Designing a minibinder against Azospirillum thermophilum DNA primase

The binder covers a stretch of strands and loops on the DNA primase of Azospirillum thermophilum, along with part of a neighbouring helix. This surface mixes charged side chains, nonpolar patches and exposed backbone. The 85-residue helical binder starts out meeting it with helices 2 and 4.

Target sequence: MPSPRPVSFDRVNAAALAALPAILARLFPAGKREGAEFVIGNLNGDPGRSLRVSYRKGCWRDFSADIGGADPVSLVAAKERVSQIEAARLLGRMLGVDHG

Starting binder: MTKEELKEIEEAYKELMEYGEISPELMRKLANKVFRKAKKFIKDDKELEKFMEKIIEKTAEINEDIAMELLQQVKGYLKWKEEKQ

A model of the two together, with the target as the first chain:
């Protein structure tokens, strides 16, 4: 029997970056694209402009709350209030890159 | 702020992390406060990253989840600055 494999942050983040528009639309239905950035009010998904995500790099920042992260896994972790490891597992399952 | 003052902040943080049982909430607050000060006074991005790596490493000895959060805050900040240039 194959044992569960550890989560690879790099693989999950790369897959998430490649599918980022679809992921953001799913996570934040009230958000919108403004050029190279996705815009939403906050991590709860309220309308607004304070939280921005770069489509190109996957980094994000809420300029009102002064919080952010470098990749899509960190965005999911912040939104779902879970650890980075759990967020990577969630994203991996969504994207079909999770082997455990 | 001088290099000596930044070193004092680093040493004070490390000492605080060693002396008591610090709740995750208080640890997060202190780490973010250090980061806010570092952002204000360290203008060179590579120097800022090096300083915060030391804070993150100390934090990780106690709470890996909070250290990873802080790492993402720092990396995100630097990546976002690069995006705006």
């Amino acid at each position: 029997m194959p044992s569960p494999r550890p989560v690879s942050f790099d693989r999950v983040n790369a897959a998430a970056l490649a599918a980022l528009p679809a992921i953001l639309a799913r996570l934040f239905p009230a958000g919108k694209r403004e050029g190279a950035e996705f815009v939403i009010g906050n991590l709860n998904g309220d309308p607004g402009r304070s939280l921005r995500v770069s489509y190109r790099k996957g980094c994000w920042r809420d300029f009102s709350a002064d919080i952010g992260g470098a990749d899509p896994v960190s965005l999911v972790a912040a939104k779902e209030r879970v650890s980075q490891i759990e967020a990577a597992r969630l994203l991996g399952r969504m994207l079909g890159v999770d082997h455990g | 702020m001088t290099k000596e003052e930044l070193k004092e902040i680093e040493e004070a943080y490390k000492e605080l992390m060693e002396y008591g049982e610090i709740s995750p909430e208080l640890m997060r607050k202190l780490a973010n406060k250090v980061f806010r000060k570092a952002k204000k006074f360290i203008k060179d991005d590579k120097e800022l990253e090096k300083f915060m790596e030391k804070i993150i490493e100390k934090t990780a000895e106690i709470n890996e989840d909070i250290a990873m959060e802080l790492l993402q805050q720092v990396k995100g900040y630097l990546k976002w600055k690069e995006e705006k240039q």

All structures and binding effects here come from computer modelling, not from experiment. Each candidate is compared with the reference, the best design up to that point, and substitutions always refer to the binder.

R36K, in helix 2, leaves predicted binding about the same. Arg36 forms a salt bridge with target Asp66, which the shorter lysine only grazes. A new bridge between binder Glu83 and target Arg56 may offset the loss. The starting design remains the reference.

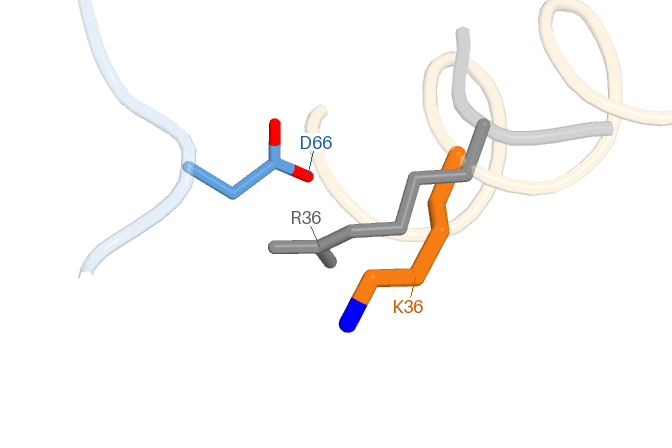
R36K beside target Asp66, with the old side chain in gray, the new one in orange and target residues in blue. Here and below, any dashes link polar atoms that lie close in one sampled model; some don't hold up in repeat predictions, and the text doesn't count them.

With K84Y, at the end of helix 4, computed binding holds steady. Lys84 has no lasting contact, while tyrosine hydrogen-bonds to target Glu37. Binder Glu83 meanwhile trades target Ser54 for Arg56. The rearrangement brings no net gain and is not kept.

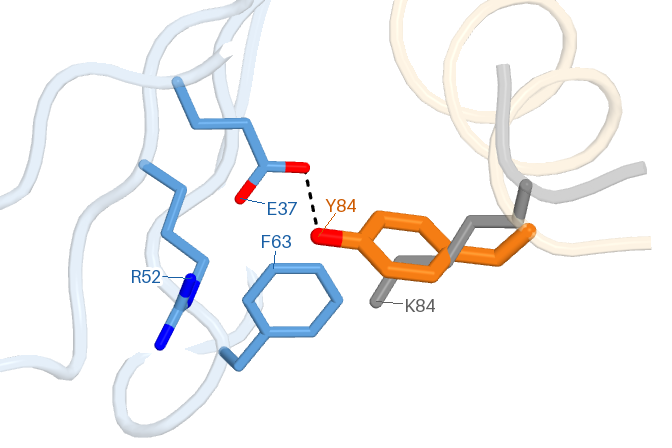
K84Y with target Glu37, Arg52 and Phe63.

K79I, also in helix 4, makes little difference to predicted binding. Lys79 rests against target Cys59 and hydrogen-bonds to the backbone of Ala70. Isoleucine keeps only the Cys59 contact, and binder Arg36 loses its salt bridge. The lysine's charge seems dispensable, but the reference stays.

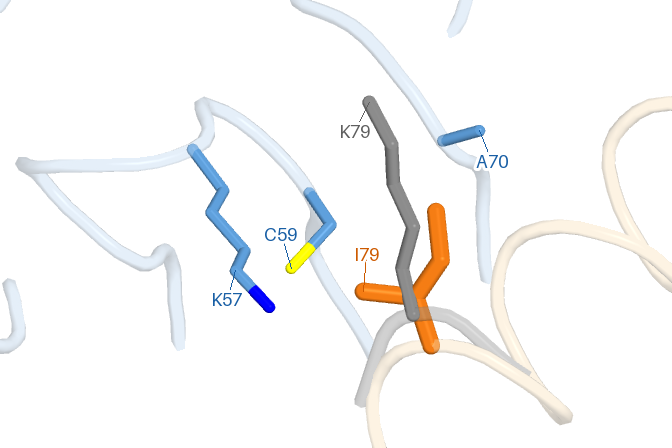
K79I with target Lys57, Cys59 and Ala70.

Computed binding is essentially unchanged by E82N. The salt bridge from binder Glu82 to target Lys57 fades to a glancing contact, and the Arg36 bridge again drops out. Neither pair appears essential, perhaps because water competes well for exposed charges. The substitution is set aside.

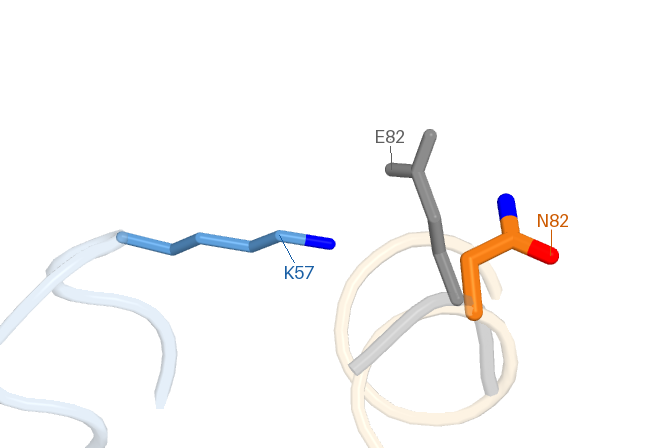
E82N beside target Lys57.

Q72M+K79R makes predicted binding far weaker. In the reference, binder Gln72 and Lys79 both hydrogen-bond to the backbone of target Ala70, and Gln72 also touches Ser74. The candidate has no reliably placed complex, so there are no new contacts to read. Methionine cannot replace the amide's hydrogen bond and arginine is bulkier than lysine, but either or both could be responsible.

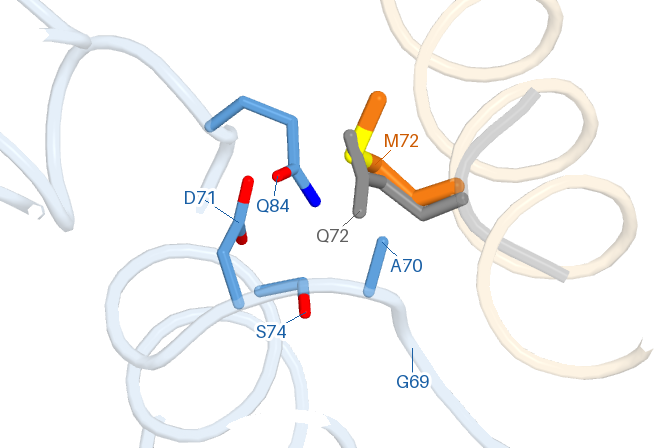
Q72M, from Q72M+K79R, with target Gly69, Ala70, Asp71, Ser74 and Gln84.

With E83I, computed binding goes up sharply. Glu83, near the end of helix 4, hydrogen-bonds to target Ser54, whereas isoleucine lies against Lys57. Binder Trp80 also gains a hydrogen bond to the backbone of target Trp60 and a contact with Arg61. A nonpolar side chain probably suits the hydrocarbon stem of Lys57 and helps the tryptophan settle. This candidate becomes the reference.

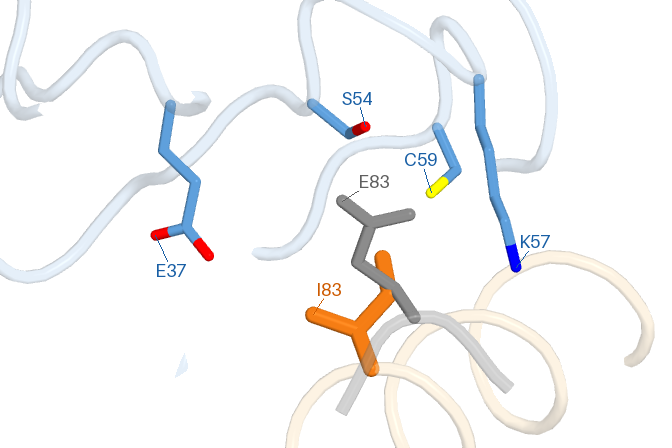
E83I with target Glu37, Ser54, Lys57 and Cys59.

W80H sends computed binding steeply down. Binder Trp80 nestles among target Glu37, Arg52, Val53, Ser54, Cys59, Trp60, Arg61 and Phe63. With histidine, no dependable binding arrangement emerges. The smaller, more polar ring presumably cannot fill this site, which marks the tryptophan as an anchor to retain.

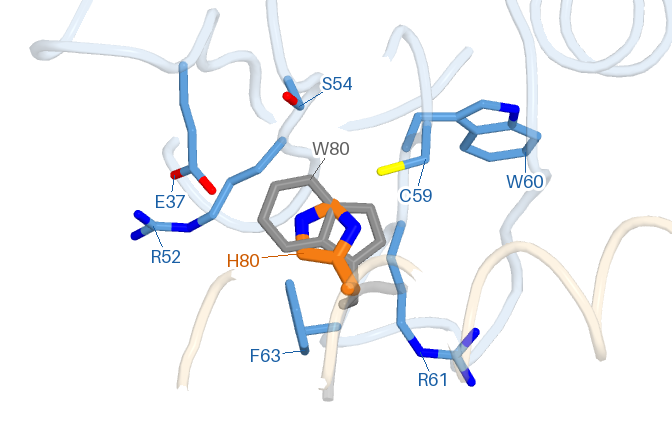
W80H with target Glu37, Arg52, Ser54, Cys59, Trp60, Arg61 and Phe63.

Predicted binding is weaker for K39M+K79N. Methionine in helix 2 escapes the like-charge approach of Lys39 to target Arg61, but gives up its salt bridge with Asp66. Asn79 still touches target Cys59 and loses the bond to Ala70. Since isoleucine loses that bond harmlessly, the missing bridge or asparagine's polarity is the likelier cause, though the pair does not separate them. Neither is kept.

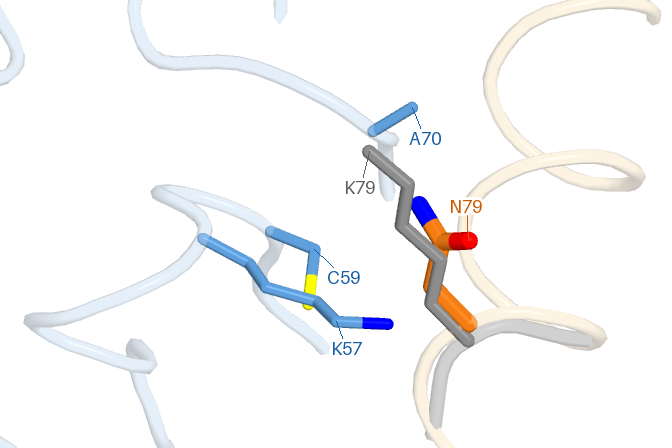
K79N, from K39M+K79N, with target Lys57, Cys59 and Ala70.

For E69I+K79L, both in helix 4, predicted binding is stronger. Glu69 only brushes target Gln84, and Ile69 has no steady partner in this model. Leu79 replaces the lysine's hydrogen bond with nonpolar contact to target Ala70, while still meeting Cys59. Helix 2 also engages further, with binder Pro24 against target Val82, and binder Arg28 touching Ala78 and bonding to the Ala77 backbone. Leucine's fit is a plausible contributor, but the credit belongs to the pair, and both enter the reference.

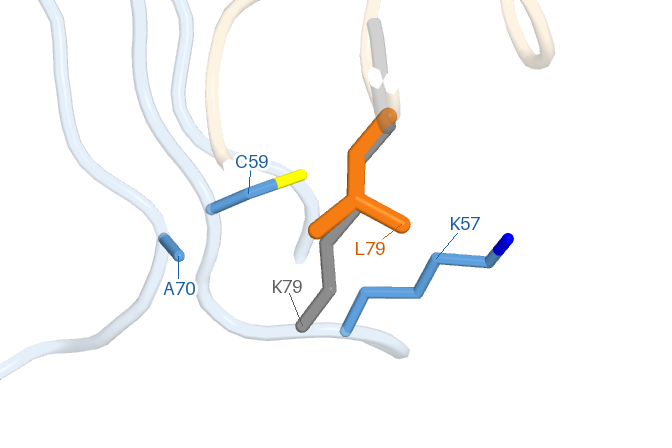
K79L, from E69I+K79L, with target Lys57, Cys59 and Ala70.

Q73K leaves computed binding about level. Both glutamine and lysine sit loosely near target Gly68, with lysine also skimming Ile67. Binder Arg28 picks up target Arg81, while binder Asn32 loses Ile67. The reference keeps Gln73.

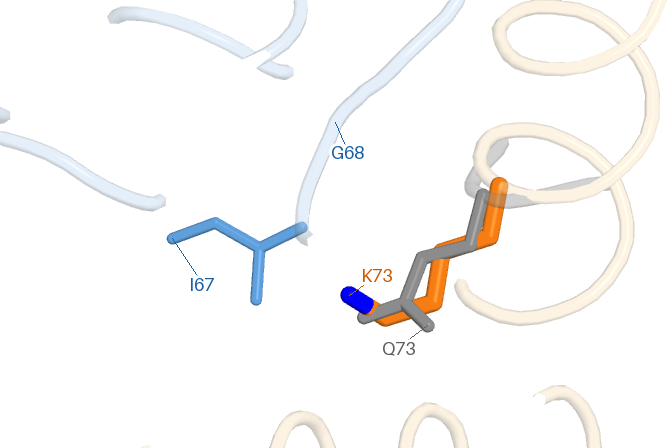
Q73K with target Ile67 and Gly68.

Computed binding goes up with L71Y. Leu71, in helix 4, has no steady target contact, but tyrosine reaches Met1, Pro2, Ser3 and Pro4 at the target's N terminus. Binder Glu49 and Glu53 in helix 3 also meet Met1, while binder Met68 leaves target Phe9 and Gln84. Aromatic rings stack well against proline, so the tyrosine probably gives this tail a surface to lie on. It joins the reference.

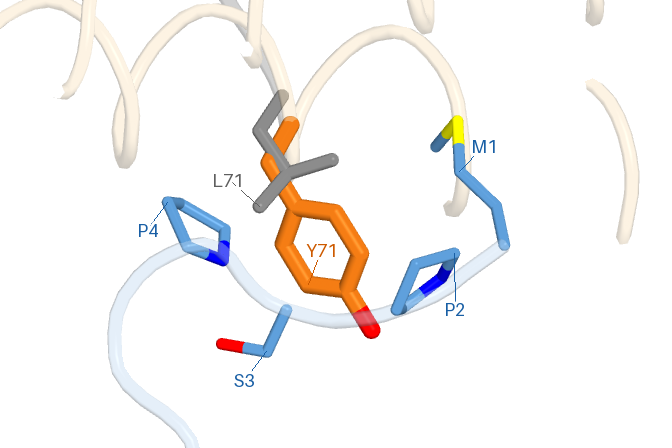
L71Y with target Met1, Pro2, Ser3 and Pro4.

Y71L+I83H gives much weaker predicted binding. Restoring leucine removes the ring's contacts with the tail, and helix 3 lets go of target Met1. His83 still touches target Lys57 and adds hydrogen bonds to Glu37 and Ser54, yet these do not rescue the candidate. The drop exceeds the earlier gain from tyrosine, suggesting that histidine also carries a cost. The reference stands.

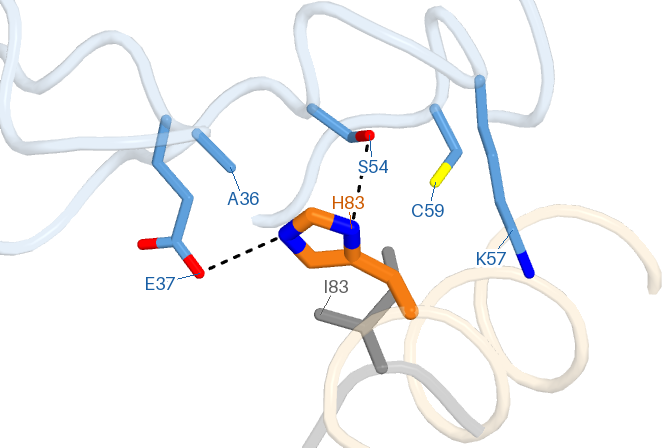
I83H, from Y71L+I83H, with target Ala36, Glu37, Ser54, Lys57 and Cys59.

Predicted binding hardly moves with Y77Q. Tyr77, in helix 4, leans against target Arg61, and glutamine keeps that contact while adding a hydrogen bond. The position seems to accept either a ring or an amide, and tyrosine stays.

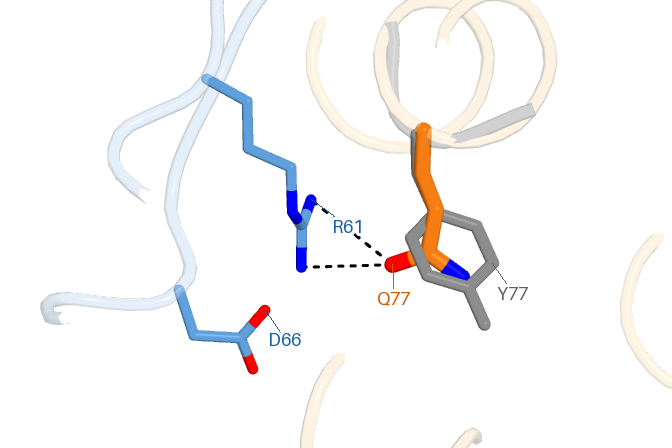
Y77Q with target Arg61 and Asp66.

G76N brings computed binding down. Gly76, in helix 4, lies just off target Gly69 and Ala70. Asparagine fills that space and hydrogen-bonds to target Arg61 and the backbones of Trp60 and Gly69. However, binder Asn32, Arg36 and Lys39 lose contacts with target Ile67, Ala65 and Asp66, respectively. The extra bulk probably shifts helix 2 away, so glycine is retained.

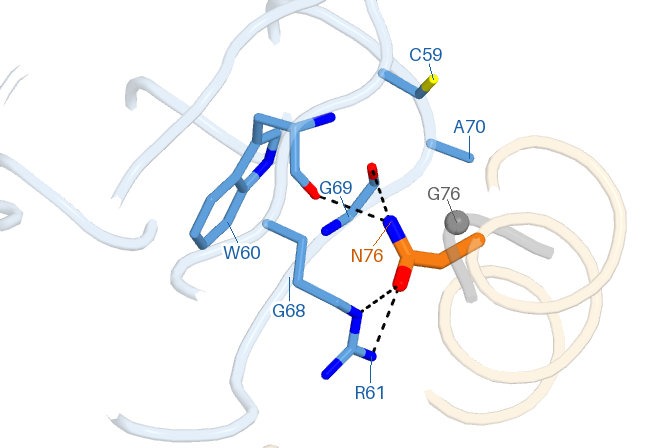
G76N with target Cys59, Trp60, Arg61, Gly68, Gly69 and Ala70.

With K39E, predicted binding is weaker. Lys39 bridges to target Asp66 despite the nearby positive charge of Arg61. Glutamate might be expected to pair with that arginine, but it holds no lasting contact, possibly because Asp66 repels it. Together with the earlier methionine candidate, this argues for keeping lysine.

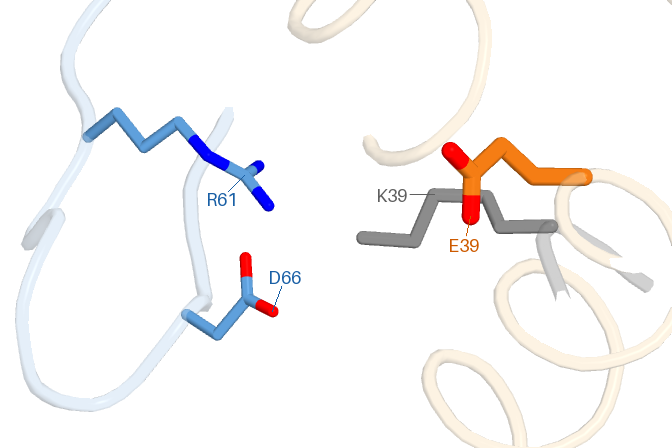
K39E with target Arg61 and Asp66.

R36Y also lowers computed binding. In this reference, Arg36 forms a salt bridge with target Asp66 and a hydrogen bond to the Ala65 backbone. Tyrosine merely grazes Asp66, and binder Asn32 loses its bond to that residue's backbone. As lysine is tolerated in the starting design, a flexible positive side chain may matter more than one particular bridge. Arginine stays.

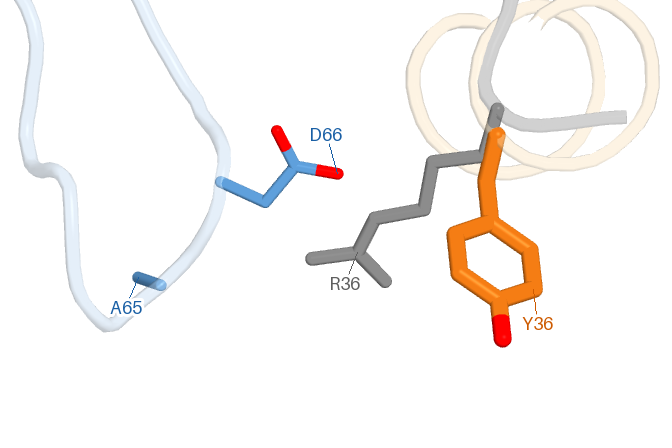
R36Y with target Ala65 and Asp66.

Computed binding goes down for E64A+Y71R. Alanine removes the salt bridge from binder Glu64, in helix 4, to target Arg5. Arg71 fails to take over the tyrosine's contacts with the tail, and helix 3 loses target Met1. Both substitutions remove contacts with the same segment, so their shares are unknown, and neither is adopted.

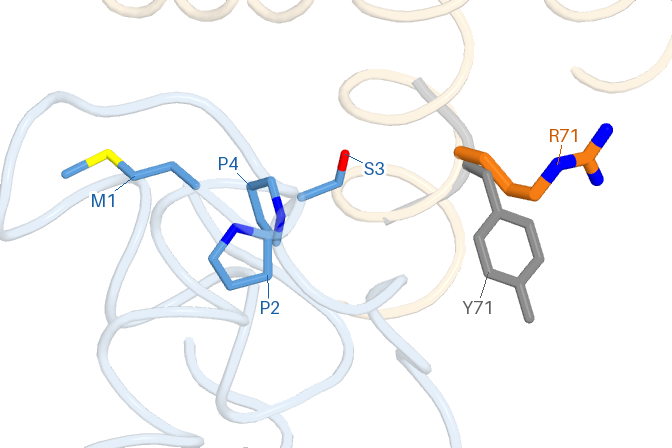
Y71R, from E64A+Y71R, with target Met1, Pro2, Ser3 and Pro4.

Q73K, now on the reference that carries Tyr71, gives weaker predicted binding. Either side chain only skims target Ile67 and Gly68, so local contacts do not explain the result. Elsewhere, binder Asn32 loses target Asp66 and Ile67, and binder Ile69 loses a contact it now has with target Gln84. A substitution that is neutral in one background need not be in another.

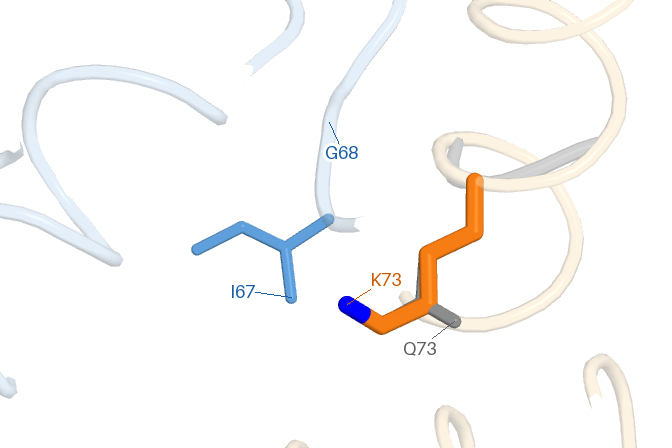
Q73K in the Tyr71 background, with target Ile67 and Gly68.

The best design overall is E69I+L71Y+K79L+E83I. Its predicted binding is far stronger than that of the starting design, and its interface is modelled with confidence.

Final binder: MTKEELKEIEEAYKELMEYGEISPELMRKLANKVFRKAKKFIKDDKELEKFMEKIIEKTAEINEDIAMILYQQVKGYLLWKEIKQ

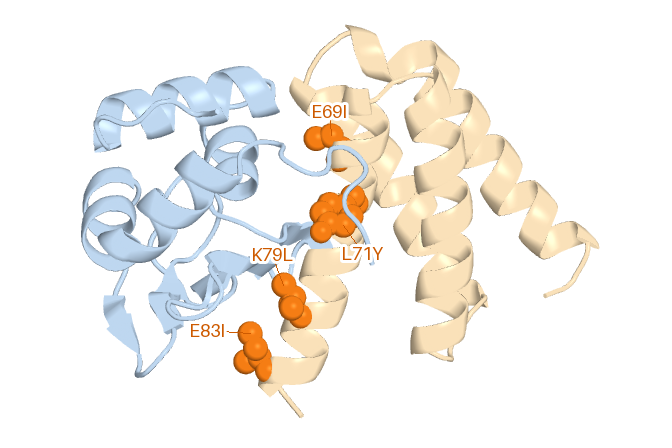
The final complex, with the target in pale blue, the binder in pale orange and side chains that differ from the start as orange spheres.

On this target, the predictions favor an interface carried by helix 4 of the binder. Trp80 anchors it in the site around target Trp60 and Phe63, with nonpolar Ile83 against target Lys57 and aromatic Tyr71 against the N-terminal tail. Binder Gly76 leaves room for close approach, while Arg36 and Lys39 in helix 2 supply positive charge toward target Asp66. Leu79 beside target Cys59 is favored together with Ile69. Binder Gln72, bonded to target Ala70, and Glu64, paired with target Arg5, are worth keeping, although neither is tested alone.

The predictions disfavor histidine in place of the anchor, a polar residue at binder position 83, loss of the ring at 71, added bulk at 76, and loss of positive charge at 36 or 39. Lysine at 73 offers nothing and can cost. New hydrogen bonds at binder positions 76, 77 and 84 bring no computed gain, so nonpolar fit that preserves the existing polar contacts is the better guide.